Design review of a nanobody against a DUF3347 domain-containing protein

The site on this DUF3347 domain-containing protein posed a problem of mixed chemistry. It consisted mostly of loops, in which methionines and aromatic rings lay among charged side chains and exposed backbone. A binder had to cover the greasy parts without leaving the polar ones buried and unpaired.

Target sequence: MNRIRMILACFLLAGASISSAQQKIQLNHDHSKMEKKQVLVEFSDENVAEAYENYAHLKNDLVGSNPGDAKKAAMMLGKALAKIEGVETALAVSTQIAETDDLQSQRKTFSQLSEAMEPIVRRSIKSGKIYKDFCPMAFNEGAYWLSSIEDIRNPYYGARMLNCGKVEEIIK

Starting nanobody sequence: EVQLVESGGGLVQTGDSLRLSCAASGSNSTFISEAWFRQAPGKQRELVARVFRDGDKEYADFAKVRFTISRDTAKQTVYLQMSSLRPEDTAVYYCAVALGSNSYWGQGTQVTVSS

The two are predicted to dock like this:
């Protein structure tokens, strides 16, 4: 397992050819393209926007099998949720994730968090799309998550079943 | 197109062993994972065991000691070896496979464990 992790780190460094492409891209690509993707999903409540951003970070940390980073993202999510009225379940489950370093426990609780986050994003989404994704082989009866991108990146199994899932609904 | 056929279920006594088989057809691709689930009457379906493409395995807590999942890639068959069976293992056992973004499920095979 350690050799596999070292290979993955080397693959990240293989993006060194980016420097030539970055020079060309900076002429035609501005930082706002990355920000523009984030701005394409707008919320009527800026506290919900902050909460969703931290939820998305947490999702990506679980995709990458990074329990330490997931714990930190869950802490930030909890802080954002504390500013929102009527989100007690989401706050409670985000706190549970922030209290453990165990990836399997974080992933199990993340399915509950995703269900609790869904009504929060539905009532606040102003423009753009959030994908409600579903993997029927996750856990016992399948599991949902929310994503700003259409690509399927499974947070419950990461690389082991990265593409397991389908867009079940588009929230807009 | 992927078809899964479970076999090997039946009526057995407490303490017996049983081997379930799941034969896959209609695919030339390697599955991302193969799994066994079970559902007892009036209960939620639950994962029993999974094997990933790399050979690593995942077991439910109740299965870790008594059950073994294995795969024969050449035959496109996945097995569940069940030992020390108990009445609470009574359920319909389902085979499932992941291929790309899709999952495919068998119709199930009944396992009944009597006292």
């Amino acid at each position: 397992m350690n050799r596999i992790r070292m290979i993955l780190a080397c693959f990240l460094l293989a993006g060194a050819s980016i420097s030539s492409a970055q020079q060309k891209i900076q002429l035609n690509h501005d930082h706002s393209k990355m920000e523009k993707k984030q701005v394409l999903v707008e919320f009527s409540d800026e506290n919900v926007a902050e909460a969703y951003e931290n939820y998305a970070h947490l999702k990506n940390d679980l995709v990458g099998s990074n329990p330490g980073d997931a714990k930190k993202a869950a802490m930030m999510l909890g802080k954002a949720l504390a500013k929102i009225e009527g989100v007690e379940t989401a706050l409670a489950v985000s706190t549970q994730i922030a209290e453990t370093d165990d990836l399997q426990s974080q992933r199990k609780t993340f399915s509950q968090l995703s269900e609790a986050m869904e009504p929060i994003v539905r009532r606040s989404i102003k423009s753009g799309k959030i994908y409600k994704d579903f993997c029927p082989m996750a856990f016992n009866e399948g599991a949902y998550w929310l994503s700003s991108i259409e690509d399927i990146r499974n947070p419950y199994y990461g690389a082991r079943m990265l593409n397991c899932g389908k867009v079940e609904e588009i929230i807009k | 197109e992927v078809q899964l056929v479970e076999s090997g279920g039946g009526l057995v006594q407490t303490g017996d062993s049983l081997r379930l088989s799941c034969a896959a057809s209609g695919s030339n691709s390697t599955f991302i994972s193969e799994a066994w689930f079970r559902q007892a009457p009036g209960k939620q379906r639950e994962l029993v065991a999974r094997v990933f493409r790399d050979g690593d395995k995942e077991y439910a807590d109740f299965a870790k000691v008594r059950f073994t999942i294995s795969r024969d890639t050449a035959k496109q068959t996945v097995y569940l070896q069940m030992s020390s069976l108990r009445p609470e293992d009574t359920a319909v056992y389902y085979c499932a496979v992941a291929l790309g973004s899709n999952s495919y499920w068998g119709q199930g095979t009944q396992v009944t464990v009597s006292s």

Residues are numbered sequentially along each chain, without an antibody numbering scheme. Every structure and binding outcome here was computed, and none was measured.

In the starting model, the binder's framework met target M137, N140 and E141, its CDR2 lay against target Y157, R160 and M161, and its CDR3 reached target M137. Each candidate carried one mutation and was compared with the reference, the best design up to that point.

1. The mutation was S to V at position 101 in CDR3, where the serine only grazed target N163, C164 and G165. The predicted result was a large loss of binding relative to the reference. The valine remained in faint contact with N163 and G165. A branched hydrocarbon may have been a poor neighbour for this polar stretch, although so small a contact change did not explain the size of the loss.

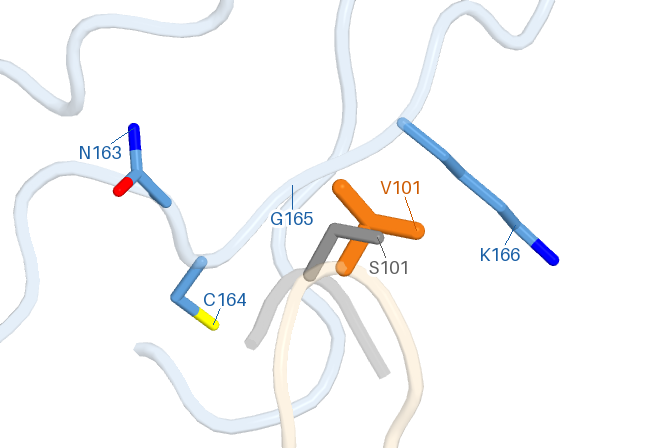
S to V at binder position 101, with the old side chain in gray, the new one in orange, and target N163, C164, G165 and K166 in blue. The close-ups each come from a single predicted structure, whose polar contacts are dashed; a bond that most other predictions lack is treated as absent in the text.

2. This candidate changed R to V at position 50 in CDR2. The arginine hydrogen-bonded to target Y157 and the backbone of M137, and lay against Y157 and M161. Benchmarked against the reference, the candidate ranked far lower for predicted binding. No reliable model of the complex emerged. Valine has neither arginine's reach nor its hydrogen-bond donors, so the link between these two parts of the target was probably lost.

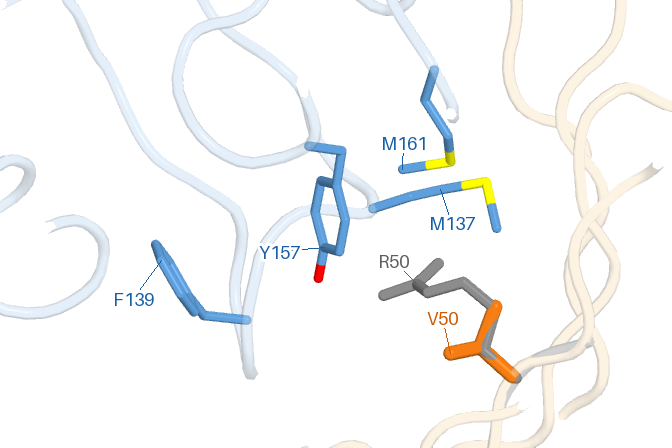
R to V at position 50, laid onto the reference pose, with target M137, F139, Y157 and M161.

3. The mutation was F to W at position 52 in CDR2, whose phenyl ring rested on target Y157, R160 and M161. The computed verdict was strongly destabilizing for binding. The candidate could not be placed on the target with confidence. Tryptophan kept the aromatic character, so its larger ring system may simply have been too much for the space.

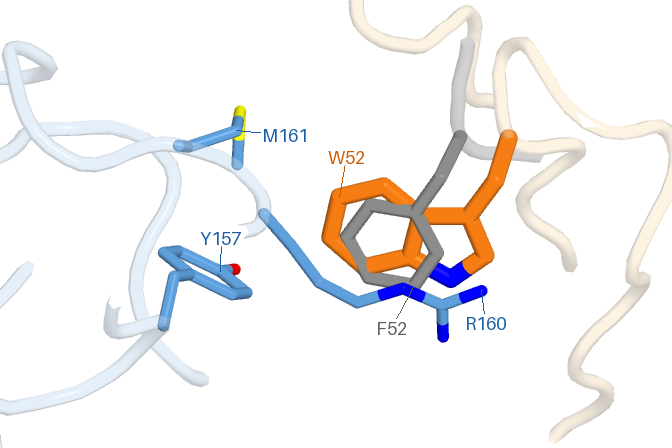
F to W at position 52, with target Y157, R160 and M161.

4. This candidate changed S to Y at position 103 in CDR3, where the serine sat against target M137. With the tyrosine, the binder was expected to bind much less tightly. The ring touched target P136 and K166 as well as M137. Elsewhere, binder E46 gained contact with target N140, while binder R45 stopped packing against target E141. The bulkier residue may have disturbed how the framework sat, at a cost its added contacts did not repay.

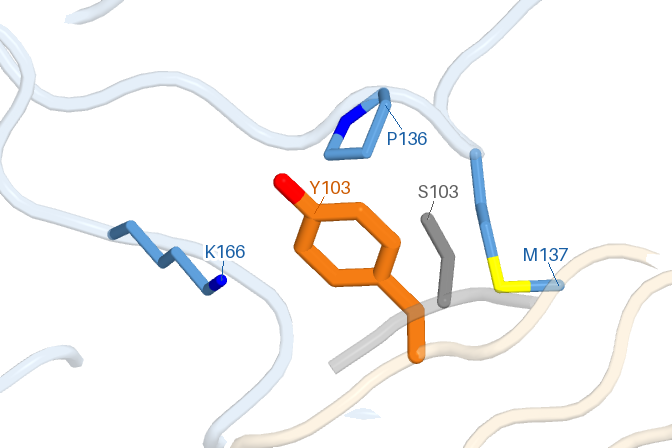
S to Y at position 103, with target P136, M137 and K166.

5. The mutation was R to K at position 50, replacing the arginine that bridged target M137, Y157 and M161. Predicted binding showed a loss relative to the reference. Lysine kept the hydrogen bonds to Y157 and the M137 backbone but no longer touched M161, which binder S33 contacted instead. A long, positively charged donor evidently did more than valine could, while arginine's broad, flat guanidinium group probably filled the site better.

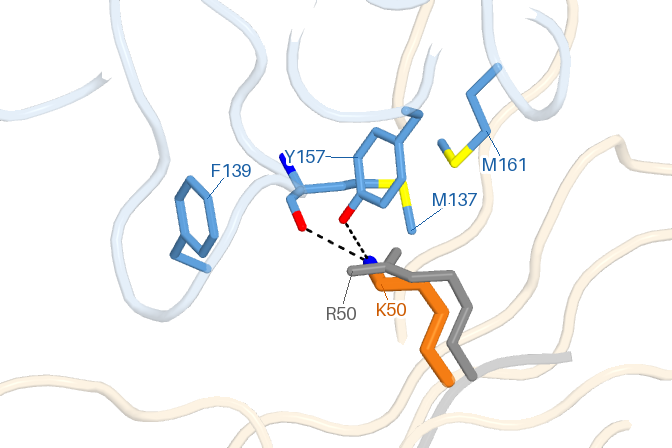
R to K at position 50, with target M137, F139, Y157 and M161.

6. This candidate changed G to R at position 100 in CDR3, where the glycine lay at the fringe of target N163 and C164. It ranked below the reference for predicted binding. The arginine made only the same marginal contacts, and binder R45 lost its packing against target E141. A long cationic side chain with no partner may have been unwelcome on a surface that already carried R160 and K166.

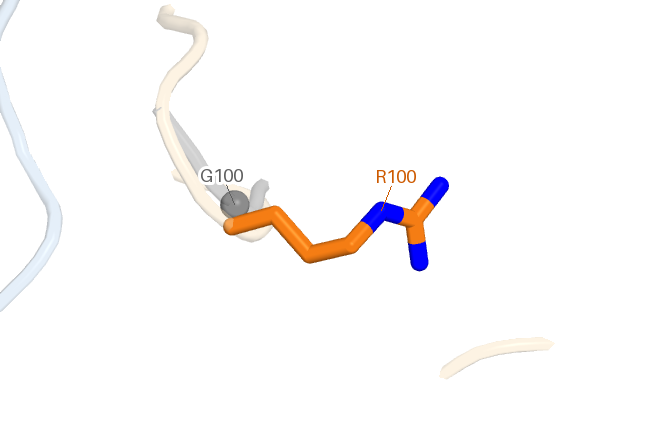
G to R at position 100, with no target residue close enough to be drawn.

7. The mutation was F to I at position 52, removing the ring that lay on target Y157, R160 and M161. The modelled effect on binding was strongly destabilizing. As with tryptophan, no dependable binding arrangement was found. Hydrophobicity alone appeared insufficient, perhaps because a branched chain could not supply phenylalanine's flat face.

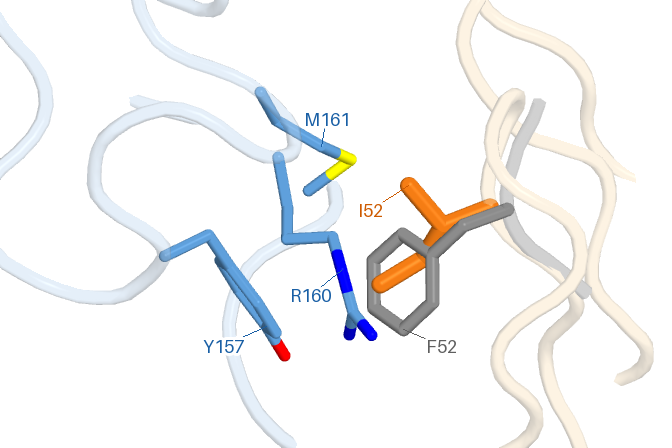
F to I at position 52, laid onto the reference pose, with target Y157, R160 and M161.

8. This candidate changed S to N at position 101, the serine that brushed target N163, C164 and G165. With asparagine, the binder was expected to bind more tightly. The new residue hydrogen-bonded to the backbone of N163. Its amide, longer than serine's side chain and polar where valine was not, probably turned a loose approach into a specific interaction. The mutation was carried forward in the new reference.

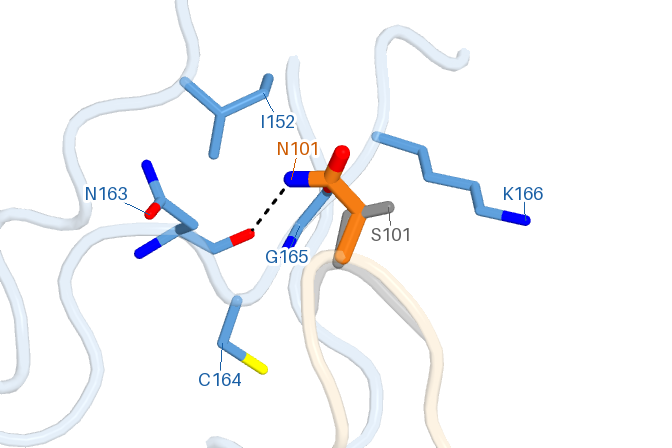
S to N at position 101, with target I152, N163, C164, G165 and K166.

9. The mutation was I to D at position 32 in CDR1, where the isoleucine packed against target M161. The predicted result was a gain over the reference. The aspartate only skimmed target R160 and M161, and binder F37 lost its contact with target N140, so direct contacts did not account for the gain. A negative charge near R160 may have helped, although no salt bridge from it was modelled. This candidate, carrying D32 and N101, became the reference.

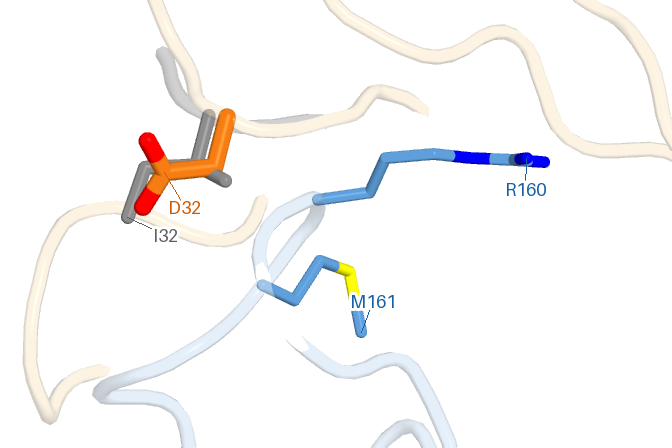
I to D at position 32, with target R160 and M161.

10. This candidate changed E to Q at position 58 in CDR2, where the glutamate was only just in touch with target Q104 and Y157. It ranked about level with the reference for predicted binding. The glutamine was equally peripheral, suggesting that the charge here mattered little. Binder N101 lost a hydrogen bond that it made to the target G165 backbone in the reference, with no evident cost. E58 was retained.

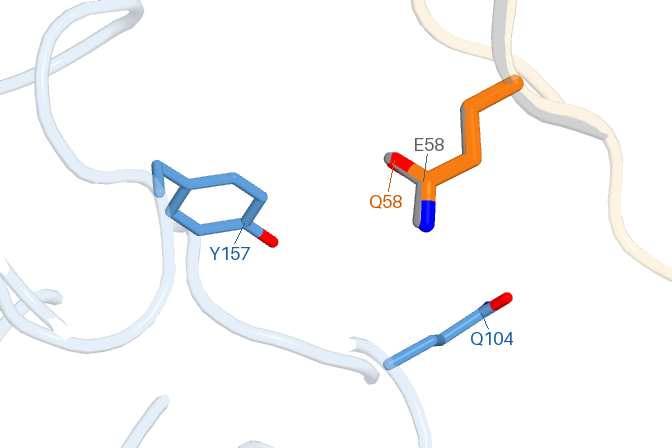
E to Q at position 58, with the reference binder laid onto the new pose and target Q104 and Y157 shown.

11. The mutation was D to E at position 54 in CDR2. This aspartate had formed a salt bridge with target R160 in the starting model, but only grazed it in the reference. The computed verdict was roughly neutral for binding. The glutamate came no closer to a firm contact, while binder F37 regained target N140. Either acid apparently served at this edge, and D54 stayed.

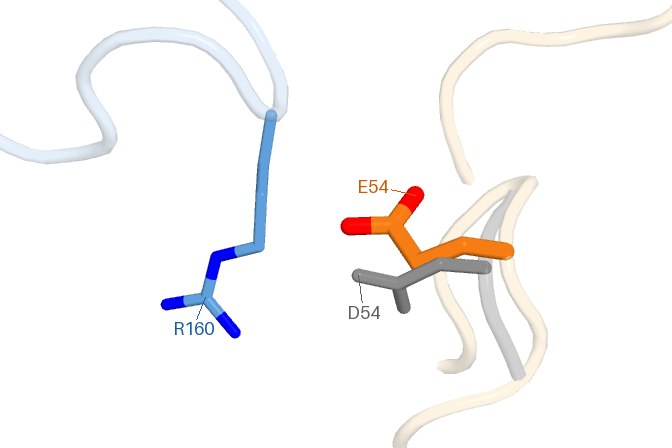
D to E at position 54, with target R160.

12. This candidate changed G to D at position 100, whose backbone now hydrogen-bonded to the backbone of target C164. The binder was expected to bind about as tightly as the reference. Aspartate preserved that bond, which needs no particular side chain. The earlier loss with arginine may therefore have reflected its length or charge rather than a strict need for glycine, though it was tested on a different reference. G100 was kept.

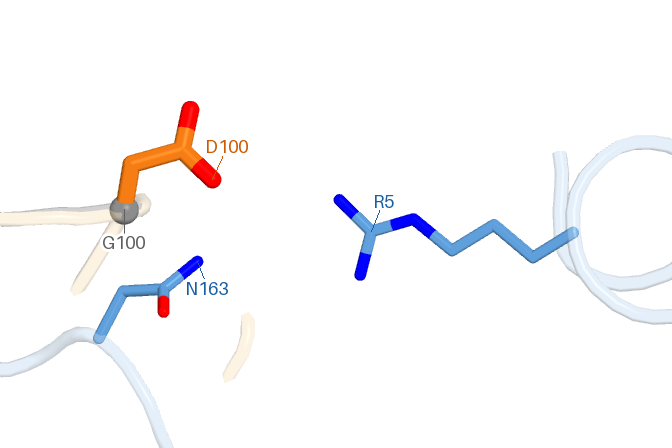
G to D at position 100, with the reference binder laid onto the new pose and target R5 and N163 shown.

13. The mutation was F to S at position 52, again replacing the ring seated on target Y157, R160 and M161. Predicted binding fell far below that of the reference. The modelling gave no trustworthy complex, and a small hydroxyl side chain presumably left this patch uncovered. Together with tryptophan and isoleucine, the result suggested a need for both the size and the shape of phenylalanine.

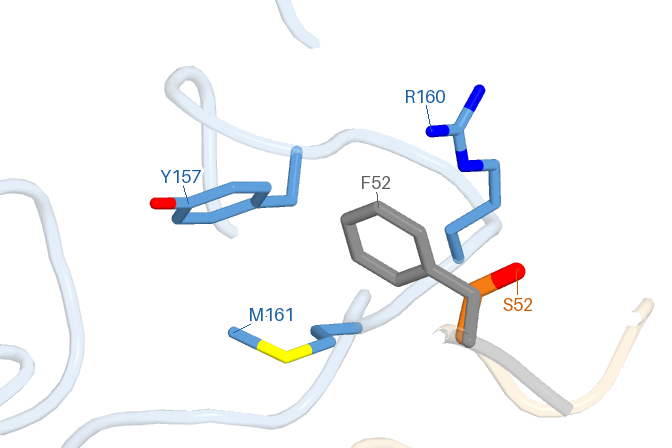
F to S at position 52, laid onto the reference pose, with target Y157, R160 and M161.

14. This candidate changed A to F at position 98 in CDR3, where the methyl group nestled against target M137. It ranked far beneath the reference for predicted binding. The binder shifted on the target, and the phenylalanine found no consistent contact. Binder S33 lost target M161, and binder N101 lost both its hydrogen bond to the N163 backbone and its packing against K166. There was probably no room for a ring beside M137.

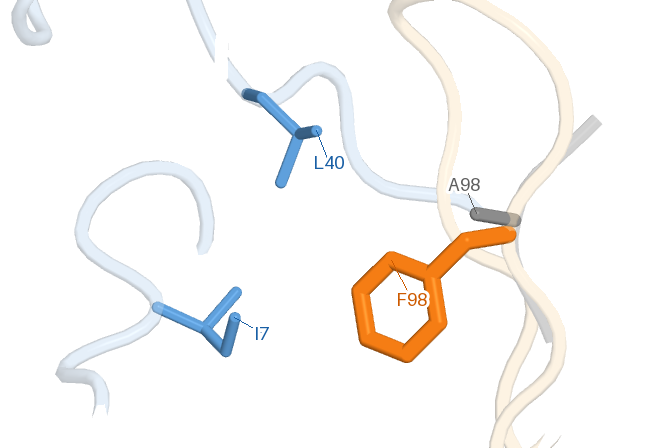
A to F at position 98, with the reference binder laid onto the new pose and target I7 and L40 shown.

15. The mutation was N to L at position 101. In the reference, the asparagine hydrogen-bonded to the backbone of target N163 and G165 and lay against K166. The modelled effect was destabilizing for binding. Leucine packed against target I152 and N163 instead, and neighbouring binder N102 lost its hydrogen bond to K166. Because leucine is close to asparagine in size, the loss pointed to the amide's polarity, in keeping with the earlier valine result. N101 was retained.

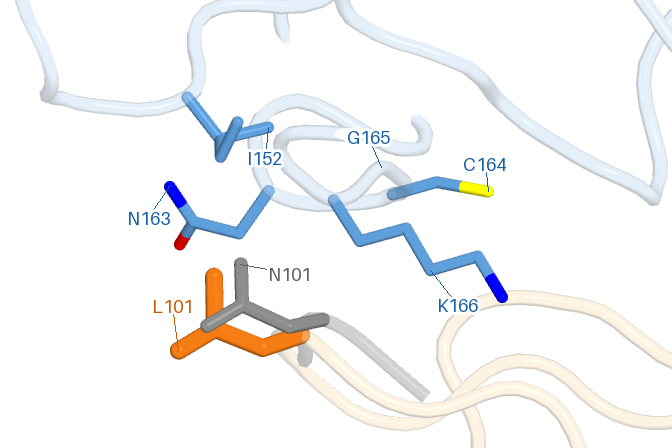
N to L at position 101, with target I152, N163, C164, G165 and K166.

The best design overall was candidate 9, which combined S to N at position 101 with I to D at position 32. Its predicted binding was far better than that of the starting design, and its interface was modelled with confidence.

Final nanobody sequence: EVQLVESGGGLVQTGDSLRLSCAASGSNSTFDSEAWFRQAPGKQRELVARVFRDGDKEYADFAKVRFTISRDTAKQTVYLQMSSLRPEDTAVYYCAVALGNNSYWGQGTQVTVSS

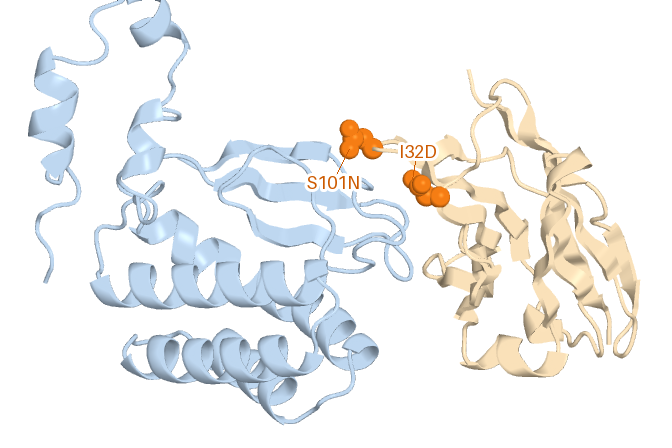
The whole final complex, with the target in pale blue, the binder in pale orange and the side chains that differ from the start as orange spheres.

The predictions favored a binder anchored by R50, hydrogen-bonding to target Y157 and the M137 backbone, and by F52, covering target Y157, R160 and M161. No replacement tried at either position matched the original. Around target M137 they favored small residues, A98 and S103, and an aromatic ring at either position carried a large predicted cost. Along target N163 to K166 they favored polar recognition, led by the amide of N101 and accompanied by the G100 backbone and N102. Valine or leucine at position 101 and arginine at position 100 were disfavored.

At the rim, aspartate was preferred to isoleucine at position 32, while the mutations to E54, Q58 and D100 made little predicted difference. The salt bridge from binder D56 to target R160 persisted in the final model, as did the backbone-mediated hydrogen bonds from binder R45 and L47 to target N140, but these positions were never varied. Overall, the predictions favored keeping the arginine and phenylalanine core, leaving room around M137, and meeting exposed target backbone with hydrogen-bonding groups rather than hydrophobic bulk.